# Nanobody mutations against Ferrovum 6-phosphogluconolactonase

The target was 6-phosphogluconolactonase from Ferrovum.

Target sequence: MQTFLWKDHGRVYLYPDSESLALGATEHLVQILRRGLAQAPRFHWVLAGGKTPAACYRQMAREVLDWQRLDLSLGDERCLPVDHPERNDTLIRNTLLQAEGPRSARFEPMRAEWGAEVGSAHHAQVLETLGGIDLVLLGMGEDGHTASLFPGHASLLSQAPVVPEYSAPKPPPERISLGLTLLQQARRRVFLVTGGSKRAILQALDQGQRFPVGQVGAGDWFVDQDAWFETQ

Starting nanobody, numbered sequentially along the chain: QVQLQESGGGSVQAGGSLRLSCVASGSTSSIDVYDWYRQAPGKQRELVAGIASTGITGYGDFVKGRFTISRDNAKNTVYLQMDSLKPEDTAVYYCAATSRPRRRGSPDYWGHGTQVTVSS

Every structure and binding effect described here was predicted by computation rather than measured.

## Glycine 105 to serine

The first design changed glycine 105 to serine in the nanobody's CDR3, where the glycine only grazed the target's Val82, Asp83 and Arg93. The mutation was predicted to boost binding, and this design became the running best.

Ser105 rested against Val82 and hydrogen-bonded to both the backbone and side chain of Asp83. These gains apparently outweighed two lost hydrogen bonds, from binder Arg104 to target Arg93 and from binder Ser106 to target Asp83.

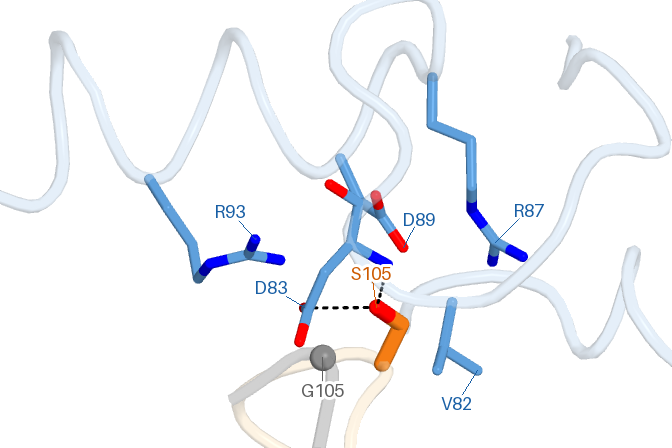
Glycine 105 to serine, with the old residue gray, the new one orange, and target residues including Val82, Asp83 and Arg93 blue. The close-ups each come from a single predicted structure, whose polar contacts are dashed; only those that persist from model to model count as bonds in the text.

## Aspartate 35 to histidine, threonine 54 to serine, arginine 102 to tyrosine

Before these mutations, Asp35 in CDR1 formed a salt bridge with target Arg111, Thr54 in CDR2 hydrogen-bonded to target Gln125, and Arg102 in CDR3 paired with target Glu113 while touching Pro109 and Arg111. Together, the replacements were predicted to diminish binding greatly. No reliable complex emerged, so the loss of two salt bridges remained only a plausible cause.

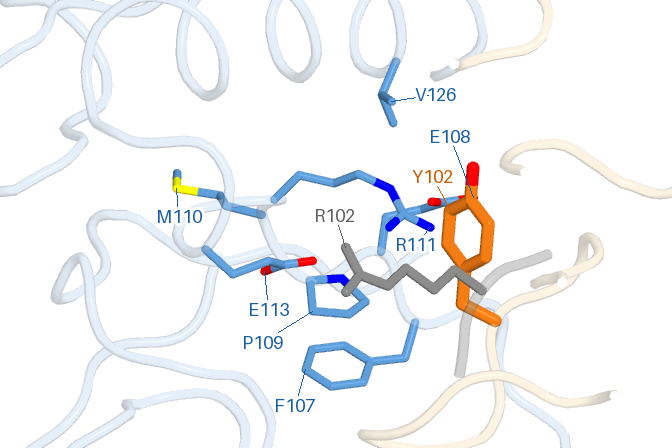
Arginine 102 to tyrosine, with the variant overlaid on the earlier pose near target Pro109, Arg111 and Glu113.

## Proline 101 to isoleucine

Pro101 in CDR3 lay against the target's Arg106. Replacing it with isoleucine was predicted to diminish binding sharply, and the nanobody could not be placed with confidence. Proline restricts the backbone, so its ring may have held the loop in a suitable shape.

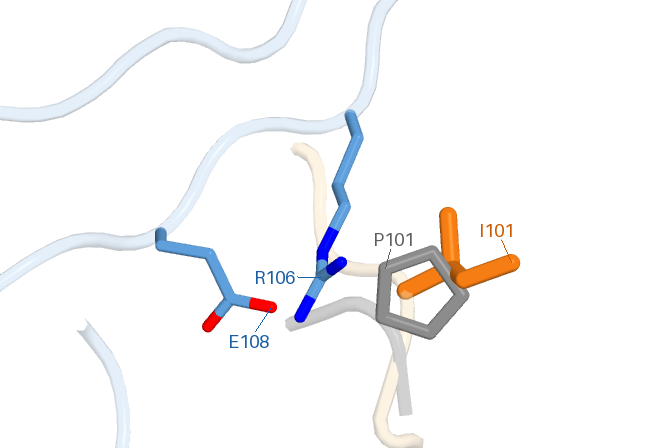
Proline 101 to isoleucine, beside target Arg106 and Glu108.

## Isoleucine 56 to leucine

Ile56 in CDR2 contacted the target's Trp114, Val118, Ala121, His122 and Gln125 region, packing against all but Val118. Leucine here was predicted to boost binding and was carried forward.

Leu56 kept Ala121 and His122, gained Val118, and left Trp114 and Gln125. Since the two side chains are equal in size, branching farther from the backbone probably suited this helical surface better.

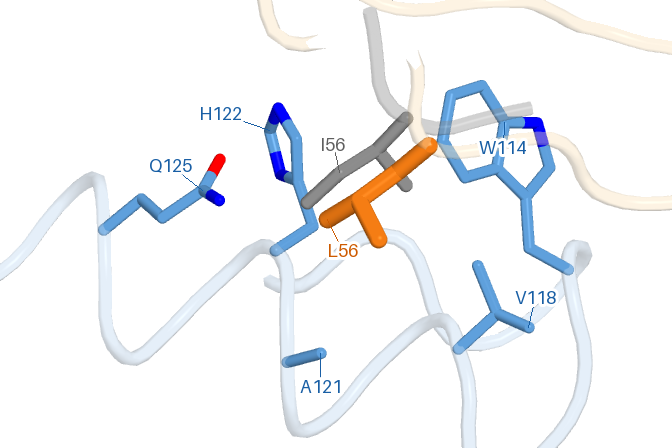
Isoleucine 56 to leucine, among target Trp114, Val118, Ala121, His122 and Gln125.

## Glycine 58 to alanine, threonine 98 to aspartate, arginine 104 to threonine

All three original residues made only marginal contact: Gly58 in CDR2 with target Trp114 and Val118, Thr98 in CDR3 with target Arg111, and Arg104 in CDR3 with target Arg93 and Pro109. A predicted boost in binding made the combination the running best.

Ala58 packed against Trp114 and Val118, and Asp98 gave Arg111 a second acidic partner. Thr104 stayed peripheral, while binder Arg103 lost a hydrogen bond to the backbone of target Ala105. The added methyl group and salt bridge were both likely contributors, though neither was tested alone.

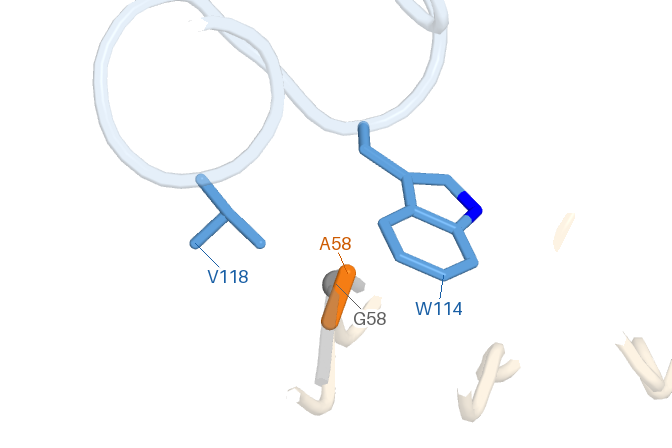
Glycine 58 to alanine, beside target Trp114 and Val118.

## Threonine 54 to tyrosine, threonine 57 to valine, arginine 102 to tyrosine

In CDR2, Thr54 hydrogen-bonded to target Gln125 and Thr57 brushed target Val118, while Arg102 in CDR3 lay against target Pro109 and Arg111. This design was predicted to diminish binding and was set aside.

Tyr54 still touched Gln125 but hydrogen-bonded to target His122, which lost its bond to binder Asp32. Val57 remained marginal, and Tyr102 only skimmed target Phe107 and Glu108. Reduced packing at position 102 may have outweighed the gains, which included a bond from the backbone of binder Thr104 to target Arg93.

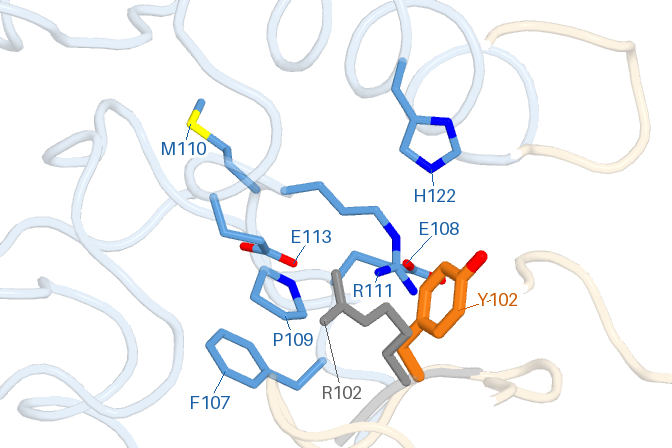
Arginine 102 to tyrosine, near target Phe107, Glu108, Pro109 and Arg111.

## Aspartate 98 to glutamate

The binder's Asp98 formed a salt bridge with target Arg111. Lengthening it to glutamate was predicted to diminish binding greatly.

The bridge survived, and binder Arg103 even regained its bond to target Ala105. However, the longer side chain brought its negative charge near the target's Glu113. Repulsion was the likely cost, suggesting that an acid here had to reach Arg111 while stopping short of Glu113.

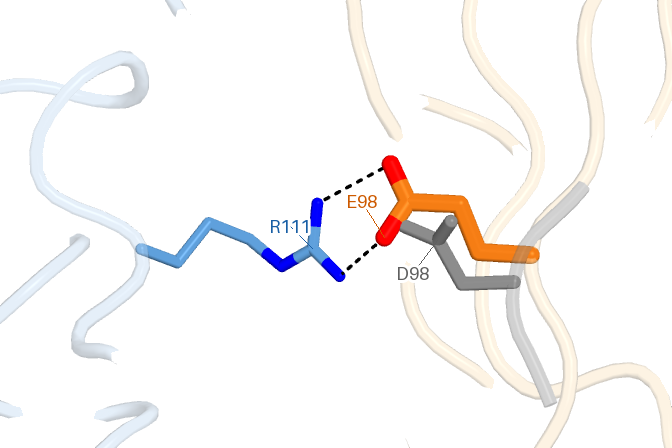
Aspartate 98 to glutamate, beside target Arg111.

## Leucine 56 to alanine, arginine 100 to phenylalanine, proline 101 to serine

The binder's Leu56 sat against target Val118, Ala121 and His122. In CDR3, Arg100 paired with target Glu108 close to target Arg106, which Pro101 touched. Predicted binding was much diminished by the three mutations, and no dependable pose was found. A smaller hydrophobic contact, a lost salt bridge and a looser loop could each have contributed.

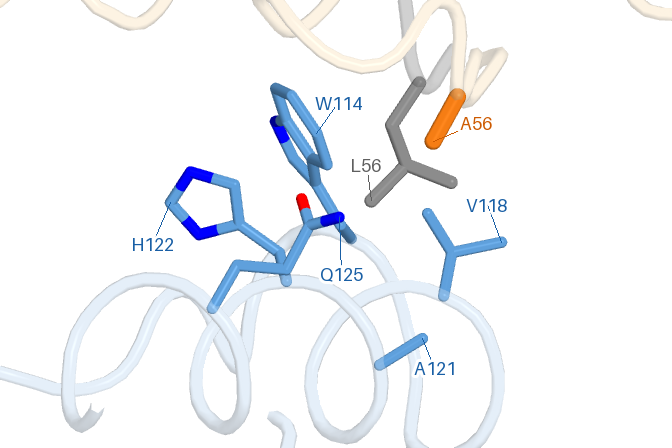
Leucine 56 to alanine, near target Val118, Ala121 and His122.

## Valine 33 to proline, arginine 100 to glutamine, serine 106 to glycine

Val33 in CDR1 packed against target Arg111 and Trp114. In CDR3, Arg100 lay near the opposing charges of target Glu108 and Arg106, and Ser106 was again modelled with a hydrogen bond to target Asp83. These mutations were predicted to boost binding greatly, and all three entered the running best.

Pro33 kept valine's partners, while Gln100 and Gly106 made little contact. Binder Arg102 gained a backbone-to-backbone hydrogen bond with target Phe107 and packing against Glu108, and binder Arg103 bonded to the backbone of target Ser104. The binder lost Asp32's bond to His122, Leu56's contact with Val118 and Arg102's packing against Arg111. A stiffer CDR1, less repulsion near Arg106 or a resettled CDR3 might explain the gain, but their effects could not be separated.

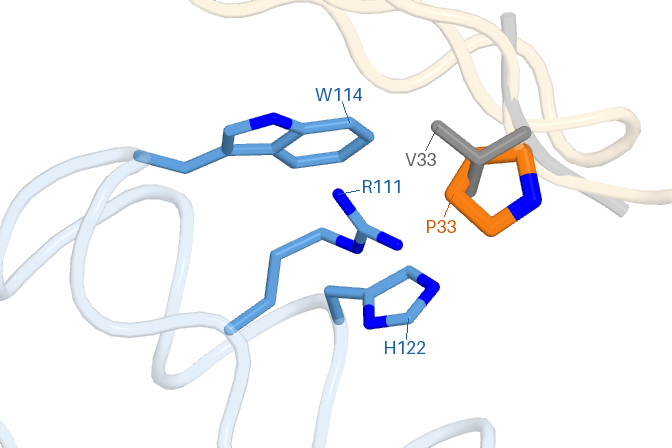
Valine 33 to proline, near target Arg111, Trp114 and His122.

## Arginine 102 to tyrosine

The binder's Arg102 now ran along target Glu108 and Pro109, its backbone bonded to target Phe107. Tyrosine, introduced alone, was predicted to diminish binding steeply.

Tyr102 touched Phe107 without the backbone bond, and neighbouring Arg103 lost its bonds to target Ser104 and Ala105. Flexible arginine seemed to seat the loop better than a rigid ring, despite lying near the like charge of target Arg111.

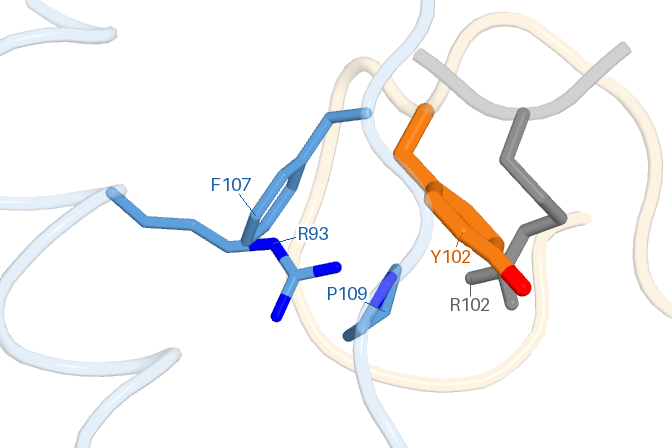
Arginine 102 to tyrosine, with the old binder overlaid on the new pose near target Arg93, Phe107 and Pro109.

## Aspartate 35 to glutamate

The binder's Asp35 held target Arg111 through a salt bridge and target Trp114 through a hydrogen bond. With glutamate in its place, binding was predicted to diminish greatly.

Glu35 kept the hydrogen bond but lost the bridge and approached target Glu113. CDR3 also lost contacts with target Ser104, Arg106 and Phe107. As at position 98, one extra methylene probably misplaced the charge.

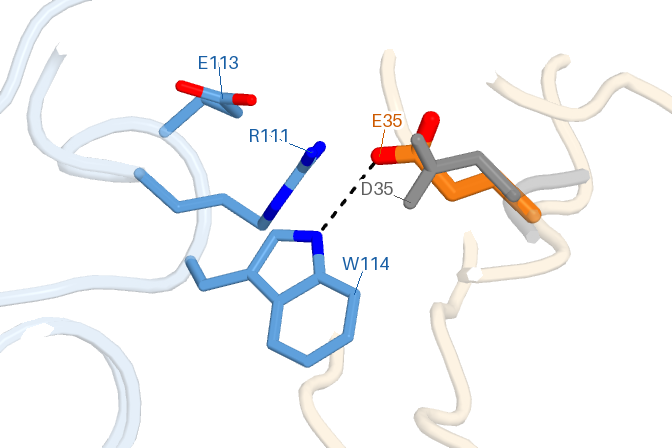
Aspartate 35 to glutamate, among target Arg111, Glu113 and Trp114.

## Proline 33 to isoleucine

The binder's Pro33 rested on target Arg111 and Trp114. Its mutation to isoleucine was predicted to diminish binding by a wide margin.

Ile33 touched the same residues, so local contacts did not explain the result. Farther away, binder Arg102 and Ser105 lost their packing against target Glu108 and Asp89, respectively. Compact, rigid proline may have helped position the nanobody as a whole.

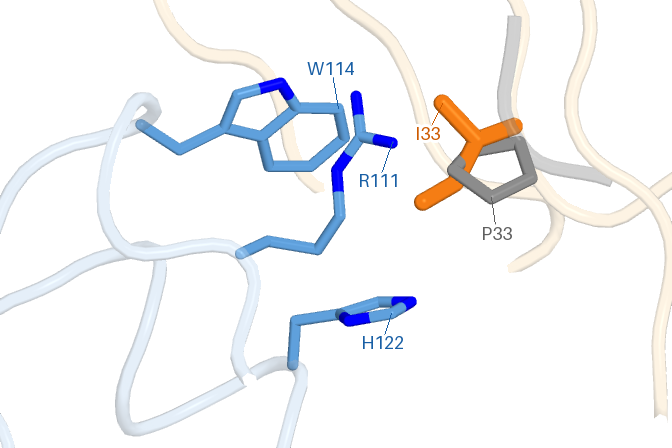
Proline 33 to isoleucine, near target Arg111, Trp114 and His122.

## Glycine 50 to tryptophan

Gly50 in CDR2 lay just within reach of the target's Trp114. Tryptophan here was predicted to diminish binding severely and left the binding geometry uncertain. There was probably no room for a second large ring beside Trp114.

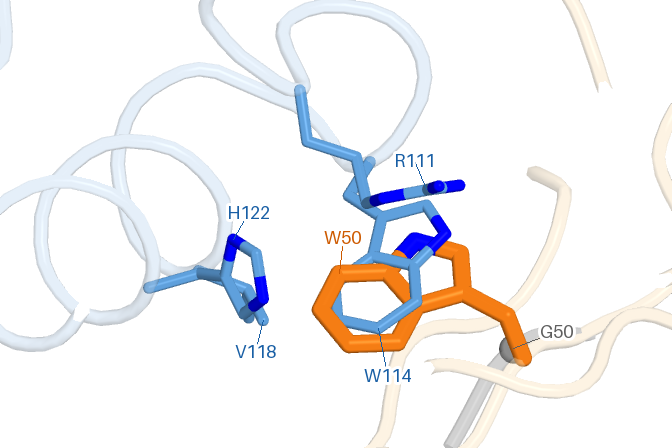
Glycine 50 to tryptophan, with the variant overlaid on the earlier pose near target Arg111, Trp114 and Val118.

## Tyrosine 34 to phenylalanine, glycine 50 to glutamate, threonine 54 to serine

Tyr34 in CDR1 and Gly50 in CDR2 both grazed target Trp114, while binder Thr54 packed against and hydrogen-bonded to target Gln125. The combination was predicted to diminish binding greatly, with no trustworthy complex to inspect. Crowding at position 50 would fit the tryptophan result, although the other two mutations could not be excluded.

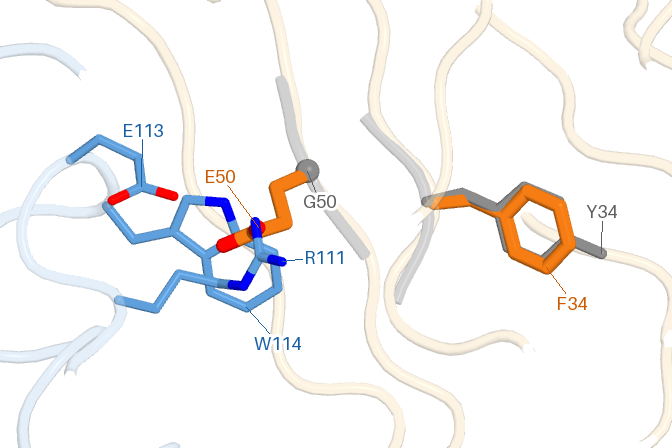
Glycine 50 to glutamate and tyrosine 34 to phenylalanine, with the variant overlaid on the earlier pose near target Arg111, Glu113 and Trp114.

## Aspartate 35 to alanine, isoleucine 51 to valine, alanine 58 to glycine

The binder's Asp35 engaged target Arg111 and Trp114. In CDR2, Ile51 scarcely reached Trp114, and Ala58 packed against it and target Val118. Trimming all three was predicted to diminish binding sharply, leaving the running best unchanged. No convincing pose emerged, but removing the acid and the alanine methyl group plausibly weakened the hold around Trp114.

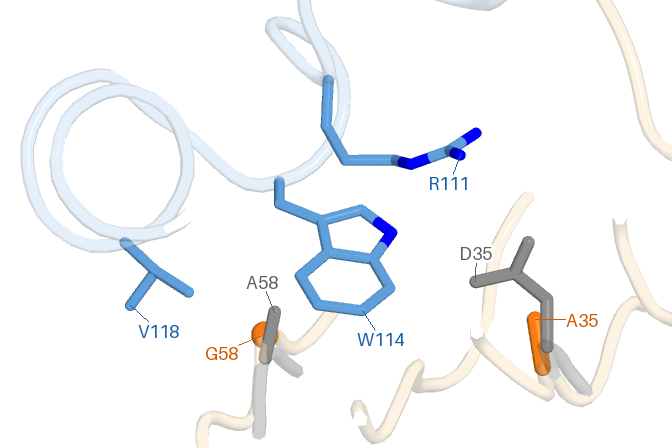
Alanine 58 to glycine and aspartate 35 to alanine, near target Arg111, Trp114 and Val118.

## The final design

The best design overall carried Pro33, Leu56, Ala58, Asp98, Gln100, Thr104, Ser105 and Gly106. Together these mutations were predicted to boost binding greatly over the starting nanobody, with a confidently modelled interface.

Final sequence: QVQLQESGGGSVQAGGSLRLSCVASGSTSSIDPYDWYRQAPGKQRELVAGIASTGLTAYGDFVKGRFTISRDNAKNTVYLQMDSLKPEDTAVYYCAADSQPRRTSGPDYWGHGTQVTVSS

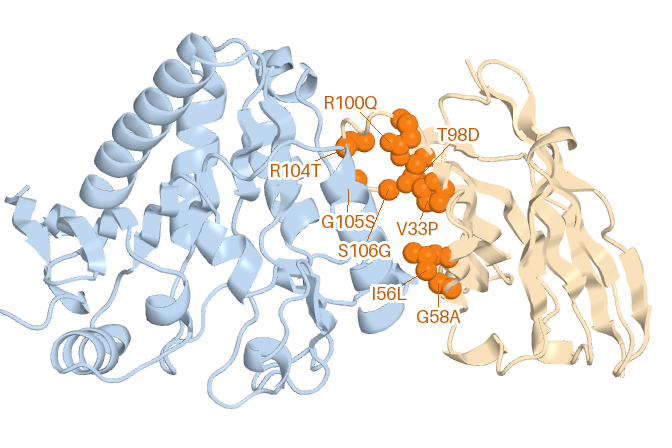
The final complex, with the target pale blue, the binder pale orange, and side chains that differ from the start as orange spheres.

## What this target wants from a binder

The predictions favored a close fit around the target's Arg111 and Trp114. Short acids at binder positions 35 and 98 paired with the arginine, while compact Pro33, Ala52 and Ala58 surrounded the tryptophan. Nearby, the binder's Leu56 covered target Ala121 and His122, its Thr54 hydrogen-bonded to target Gln125, and its framework Leu47 touched target Glu113.

In CDR3, they favored proline at 101 and arginines at 102 and 103, lying along target residues 104 to 109 and bonding to their backbone. A small polar serine suited binder position 105, where it finally met target Asp89 and Arg93.

They disfavored longer acids at 35 or 98, which approached target Glu113, as well as bulk at 50, tyrosine at 102, and isoleucine in place of the proline at 33 or 101.